# A minibinder on an S1 motif protein, edit by edit

The surface this minibinder covers is a patch of strands and loops on an S1 motif domain-containing protein from Gammaproteobacteria. Leucine, alanine, tryptophan and proline give it a hydrophobic centre, with charged and polar side chains around the rim. The 71-residue binder meets it with two helices joined by an acidic loop.

Target sequence: MIHIGQRNRLTIIDQTRSEYFLDGGSRYGDIPINKSSVLSAKVGQEVEVFLYIDDDGYLAATTTEPFVEVGQAAYLKVLAVEPEGAWLDWGLEAPLFLPRKEQQYRLETNRHCLIYVLYDEKQGLIASTYLNDFIKDFTEEFTQGQEVSILVAQETELGYKVIVNHRFWGILYQNEIFKPISKGETLTAYVKRLRTDHRLDVSLTPLGFAKVNNIVDDILAKLAANKGFLALSDKSSPELIYDTLGVSKKVYKQAIGTLFKQRRIIIEDNGIRLAAK

Starting binder: RRSPEFRAFMKQFKETLKEHRAANDELDAKIGDSGDDGDDDDPERKKIAAEIQEKYAPAFRAYYEAITKPQ

The predicted pose of the binder on its target:
């Protein structure tokens, strides 16, 4: 199946002096590509190409790989901001259009923005900053330990909000970050936990690489990430405790008892707080 | 098939976009990439970026009109 705005593997079925023709099937016909852009190719071979709509409105192919394809998110440089929309650098000769109505916030030239690429029936290949229209909060599609790709998005007090496999929001907690990372970086990560509310926690290390079950350290890390307070009390549901810490209420109560005895936390009616010195 | 004038315009725009990218790359190499952290902008960088935007704005407007107009 041919996918406009994505990479396709197509067969060279004909040629002229200057062009190859790729097999677009009965739906799209012969797709031309300049021979100068295809290295060491001949009729009968397959080539990987990015398919797009050219300036004339025809389906075209390039061997240049853009930074992002339809159905993917990326962190792209803003080339220009105009009343009708912004133009982004996605690595091709023609810029990627970001319509004004797809801009959730003010953009500035020569800065970067997080976007999702789509093929719109009216506007063709465009970007959108309304990531929540495409990136979902909830999923059932992952298993614990599964290798995934993450795009580092928004820094939070807990760590980073990340885009998992271009499709789902996830959390990379501060205590899982062992090296400098920045917004817009793509990394290999692993599903740490699929919560009972179907949200994703991810880690930069494989599951089981270092099985340190130290709930005390996890509690202290979350307190530090959340301005010294964690809204988990004796009255919190077992589900909330599990979703927050990945442990039973019994284990949680034992851990906070230890931290309290050590004078490292204060237990309040509505949660726990890091102790002052 | 689009007109010869349209094709000449598109050829010229692609060359203009290369110049635009080169200007931005030179800015990044000399002063550094600011990302999206708005409050820590170098005033010199911001001035040069605005000059680049103003220089190339007409080309982007013309490109938009060219690709959205009926033939």
């Amino acid at each position: 199946m041919i996918h406009i705005g994505q990479r396709n593997r197509l067969t060279i079925i004909d040629q002229t002096r200057s062009e190859y023709f790729l097999d677009g099937g009965s739906r799209y016909g012969d797709i031309p590509i300049n021979k100068s852009s295809v290295l060491s190719a001949k009729v009968g071979q397959e080539v990987e190409v990015f398919l797009y709509i050219d300036d004339d409105g025809y389906l075209a192919a390039t061997t240049t790989e853009p930074f992002v394809e339809v159905g993917q998110a990326a962190y792209l440089k803003v080339l220009a901001v105009e009343p009708e929309g912004a133009w982004l650098d996605w690595g091709l000769e023609a810029p990627l259009f970001l319509p004004r109505k797809e801009q959730q916030y003010r953009l500035e030239t020569n800065r970067h923005c997080l976007i999702y690429v789509l093929y719109d029936e009216k506007q063709g290949l465009i970007a959108s900053t309304y990531l929540n229209d495409f990136i979902k909060d909830f999923t059932e599609e992952f298993t614990q330990g599964q290798e995934v790709s993450i795009l580092v998005a928004q820094e939070t007090e807990l760590g980073y909000k990340v885009i998992v496999n271009h499709r789902f929001w996830g959390i990379l907690y501060q205590n899982e970050i062992f090296k400098p990372i920045s917004k817009g970086e793509t990394l290999t990560a692993y599903v740490k936990r699929l919560r009972t509310d179907h949200r994703l926690d991810v880690s930069l290390t494989p599951l089981g690489f270092a099985k340190v079950n130290n709930i005390v350290d996890d509690i202290l890390a979350k307190l530090a990430a959340n301005k010294g307070f964690l809204a988990l009390s004796d009255k919190s549901s077992p589900e909330l405790i599990y979703d927050t810490l990945g442990v039973s209420k019994k284990v949680y109560k034992q851990a906070i008892g230890t931290l309290f005895k050590q004078r490292r936390i204060i237990i309040e009616d509505n949660g726990i707080r890091l102790a002052a010195k | 098939r689009r007109s010869p004038e349209f094709r000449a315009f598109m050829k010229q725009f692609k060359e203009t976009l290369k110049e635009h990218r080169a200007a931005n790359d030179e800015l990044d190499a000399k002063i550094g990439d600011s990302g999206d952290d708005g409050d820590d902008d170098d005033p010199e960088r911001k001035k040069i970026a605005a000059e680049i935007q103003e220089k190339y704005a007409p080309a982007f407007r013309a490109y938009y009109e060219a690709i959205t107009k009926p033939q």

Every structure and outcome here is a computed estimate, plausible but never measured. Each mutant is built on the running best and compared with it. Edits are always to the binder, and target residues are identified as such.

## The second helix and the connecting loop

What happens with S34Q and F60I, given that S34 grazes target N110 and R111 and F60, on the second helix, rests on target A80 and W87? The mutant is predicted to bind far worse and cannot be placed reliably on the target. Losing an aromatic ring beside tryptophan may hurt, but the two edits' effects cannot be separated.

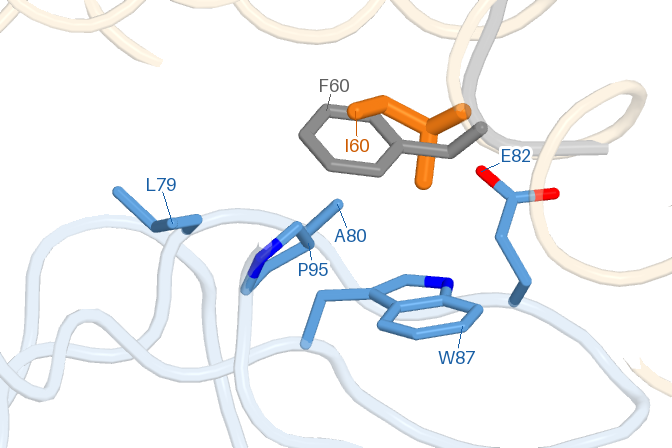
F60I, laid onto the earlier design's pose, with the old side chain in gray, the new one in orange and target residues, including A80 and W87, in blue. In every panel, a dashed line is a polar contact in that particular model; the text follows the consensus of the predictions, so the two can differ.

How does Q53N fare, shortening a second-helix glutamine that touches target A80 and T109 and hydrogen-bonds to target E82 and the V81 backbone? It comes out behind in the prediction. N53 bonds to target T109 instead, probably falling short of the old partners in this pose.

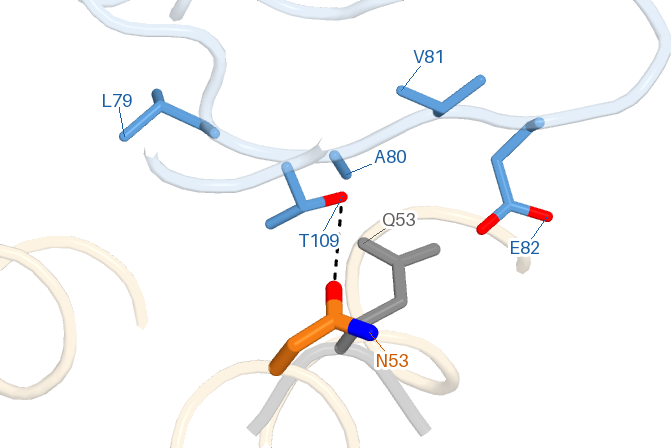
Q53N with target A80, V81, E82 and T109.

What about D36S with R61A, where the loop's D36 lies against target K183 and the second helix's R61 forms a salt bridge with target E82? The pair is predicted to diminish binding sharply, leaving no dependable pose. Each edit removes a charge that complements the target, so either or both could be responsible.

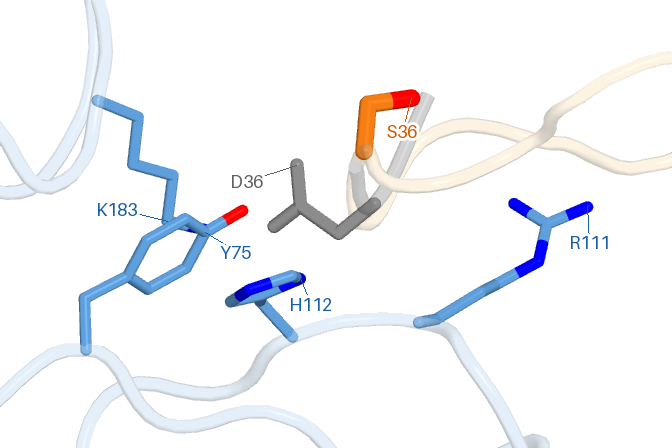
D36S with target Y75, R111, H112 and K183.

Does S34A matter, removing a hydroxyl from the loop serine beside target N110 and R111? It falls far behind in the prediction, with no clear placement on the target. Serine's faint contacts don't explain so large a loss.

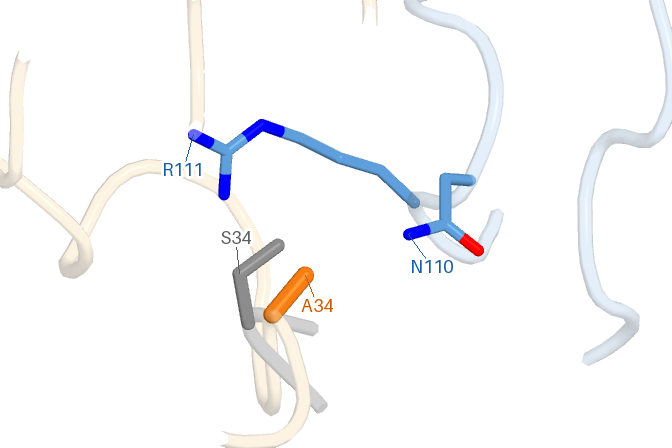
S34A beside target N110 and R111.

## Around the hydrophobic centre

What does Y64W do on the second helix, where tyrosine leans on target E84, W87 and F97? This mutant is predicted to bind worse. Tryptophan keeps the same neighbours, so the contacts offer no clear reason, though its larger ring may fit less comfortably.

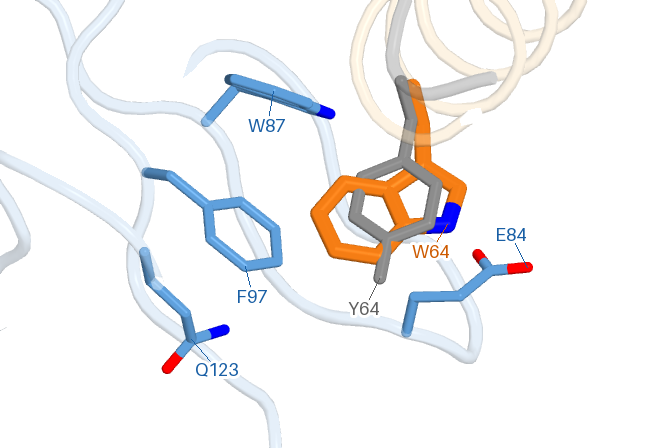
Y64W with target E84, W87 and F97.

And L17F, on the first helix, where leucine sits against target P95? The edit is predicted to boost binding and joins the running best. F17 spreads over target L79, E93, A94 and P95, suggesting that the broad ring covers this patch more fully. Elsewhere, binder N24 and R45 gain hydrogen bonds to target N110.

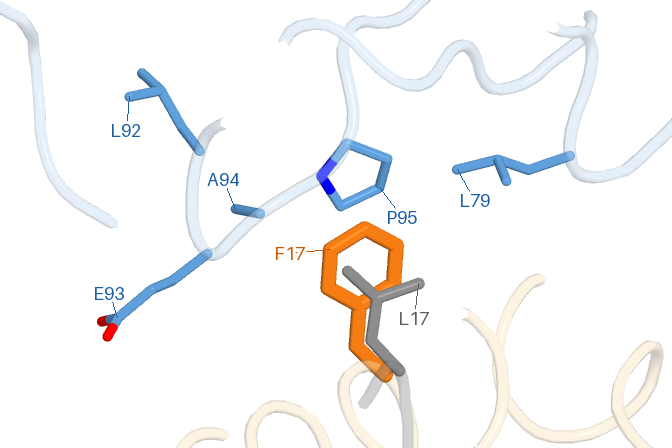
L17F among target L79, E93, A94 and P95.

With F17 in place, what comes of Q53N, again replacing the glutamine that bonds to target V81 and E82? Predicted binding is about the same, and the edit is not kept. N53 simply rests on target T109. Binder H20 loses its bond to the target L79 backbone while binder F60 gains contact with that leucine, so gains and losses may balance.

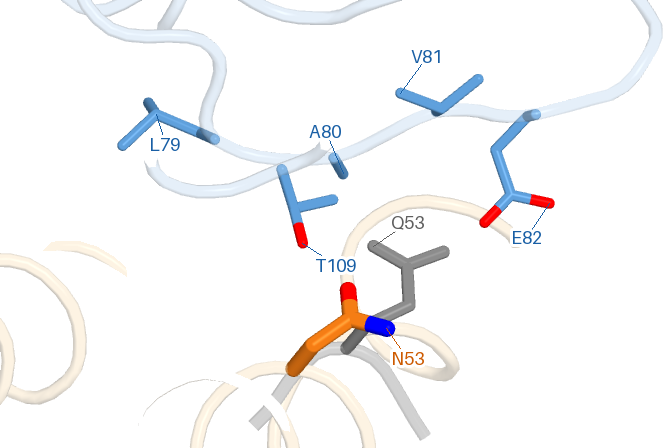
Q53N near target L79, V81, E82 and T109.

What if Q53N, at that same site, comes with S34A, now that S34 hydrogen-bonds to the backbone of target N110? The mutant comes out ahead in the prediction, and both edits are carried forward. A34 only brushes target N110 and R111, and N53 lies against target T109.

Since Q53N alone was neutral on this running best, adding S34A appears to make the difference, though the contacts don't show why. Both edits lost ground on the starting design, so their effects seem to depend on the rest of the binder.

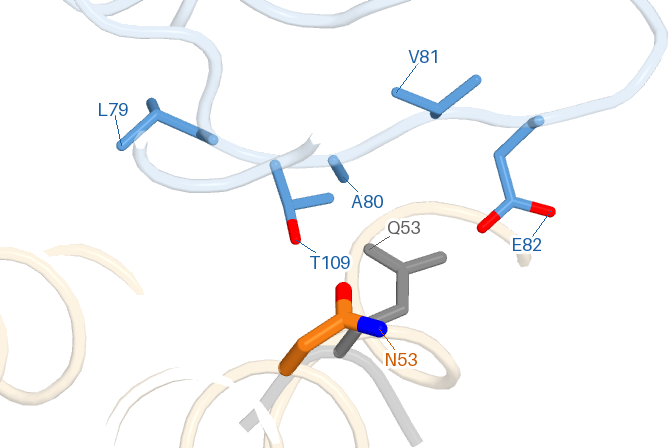
Q53N with target A80, V81, E82 and T109 around it.

## The N-terminus and the first helix

What follows from R1D, which reverses the charge of a terminal residue lying on target Y58? Predicted binding hardly moves, and R1 stays. D1 has no lasting contact with the target, suggesting that the arginine contributed little.

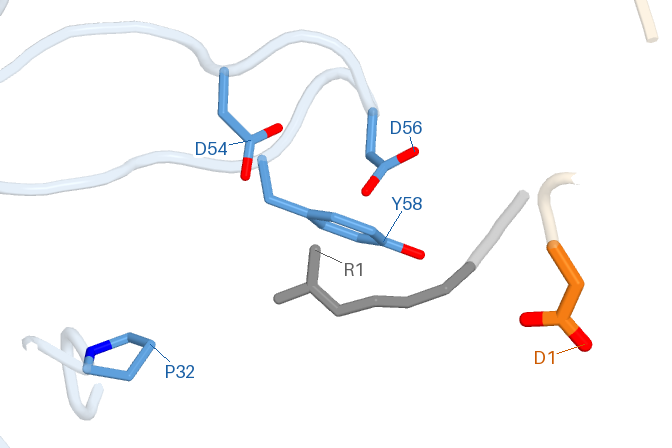
R1D with target D54, D56 and Y58.

How about H20N, where histidine both touches target L79 and hydrogen-bonds to its backbone? The mutant is predicted to bind better and becomes the running best. N20 keeps the backbone bond with less bulk. Binder N53 now bonds to target T109 and the V81 backbone, and binder L27 meets target N110, although binder A49 and F60 lose contact with target N110 and L79, respectively. The smaller side chain may let the helices settle into a better fit.

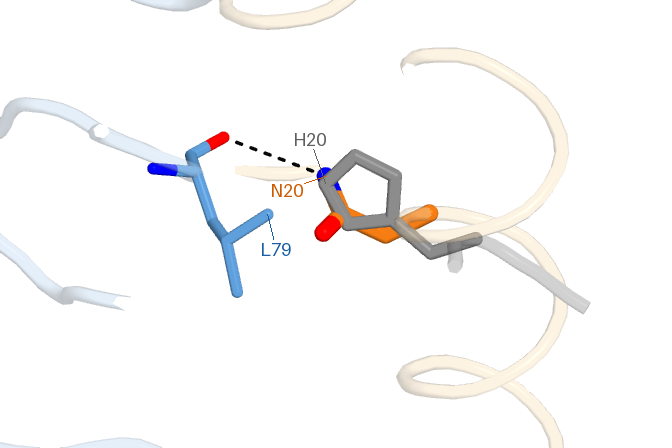
H20N next to target L79.

What does the reversal F17L do, taking the ring off target L79, E93, A94 and P95? It comes out about level in the prediction, so F17 remains. Leucine merely skims target L79, E93 and P95. The edits adopted since L17F may have made the ring's broader contact less important.

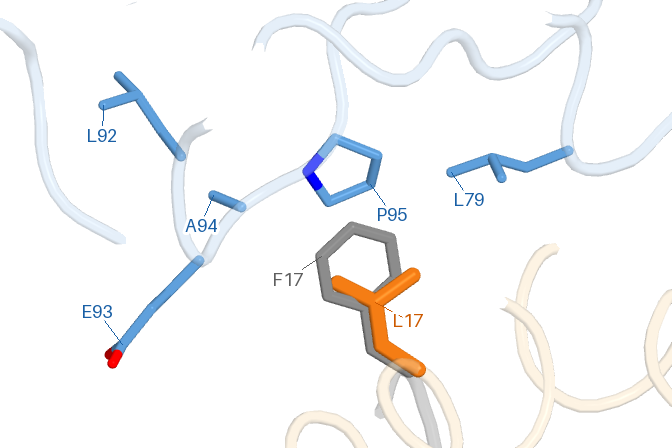
F17L among target L79, E93, A94 and P95.

## The acidic loop and its flanking helices

Does D40G make a difference, removing a loop aspartate that makes glancing contact with target R111? Predicted binding is essentially unchanged, and the running best stands. G40 hydrogen-bonds to that arginine through its backbone, perhaps offsetting the lost charge.

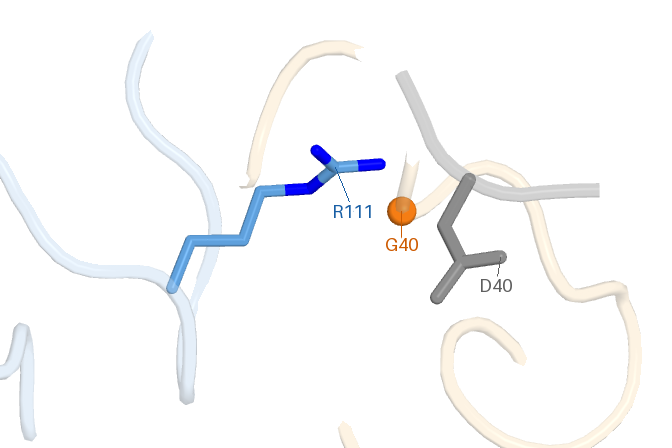
D40G beside target R111.

What if D40G, beside target R111, is paired with E26A, at a first-helix position with no steady target partner? The prediction is again roughly a tie, and neither edit is kept. Neither new residue holds a contact, which suggests that the glycine's backbone bond is incidental and that neither acid is essential.

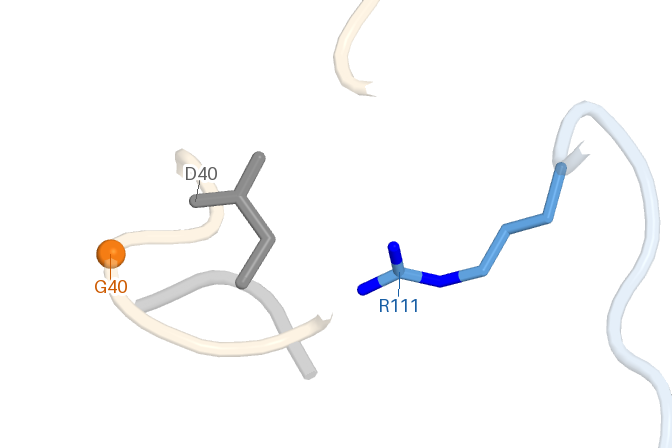
D40G and target R111.

What about F17L with R45G, removing both the ring over target L79 and P95 and a second-helix arginine that bonds to target N110 but sits near the like-charged target R111? The mutant is predicted to bind about as well and is not adopted. L17 makes only light contact, and G45 holds none. Binder N24 loses its bond to target N110, while binder K14 reaches target E93. Relief from charge repulsion may compensate for the lost bonds.

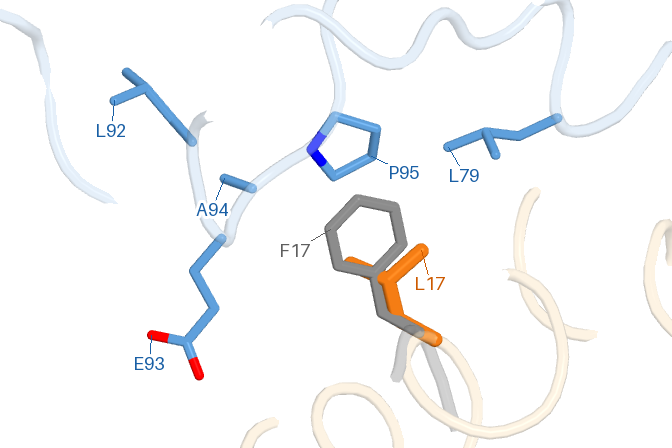
F17L with target L79, L92, E93, A94 and P95.

## What this target wants from a binder

The best design overall carries L17F, H20N, S34A and Q53N. It is predicted to bind far better than the start, with a confidently modelled interface.

Final binder: RRSPEFRAFMKQFKETFKENRAANDELDAKIGDAGDDGDDDDPERKKIAAEINEKYAPAFRAYYEAITKPQ

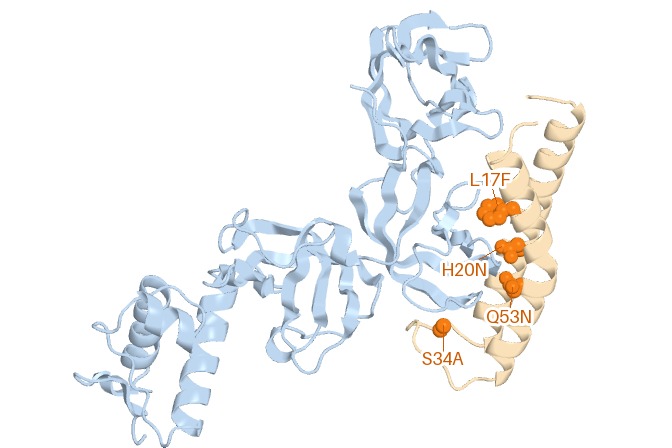
The whole final complex, with the target in pale blue, the binder in pale orange and side chains that differ from the start as orange spheres.

The predictions favor aromatic cover for the hydrophobic centre: binder F13 and F17 on target P95, and binder F60, Y63 and Y64 around target W87. Leucine serves about as well at position 17 once the other edits are present. They also favor compact amides at binder positions 20 and 53, bonding to the backbones of target L79 and V81. N53 and the loop's A34 are favored only in combination, in designs with an edited first helix.

Around the rim, the modelled interface pairs opposite charges. Binder K14, R21 and R61 meet target D55, D89 and E82, respectively; binder D25 and D28 meet target K77; and binder D37 meets target K183. None of these pairs was tested alone. Binder positions 1, 26, 40 and 45 appear tolerant of the edits tried.

The predictions argue against tryptophan at position 64, against S34A or Q53N alone on the starting sequence, and against pairing S34Q with F60I or D36S with R61A. They favor judging each edit on the design that will actually carry it.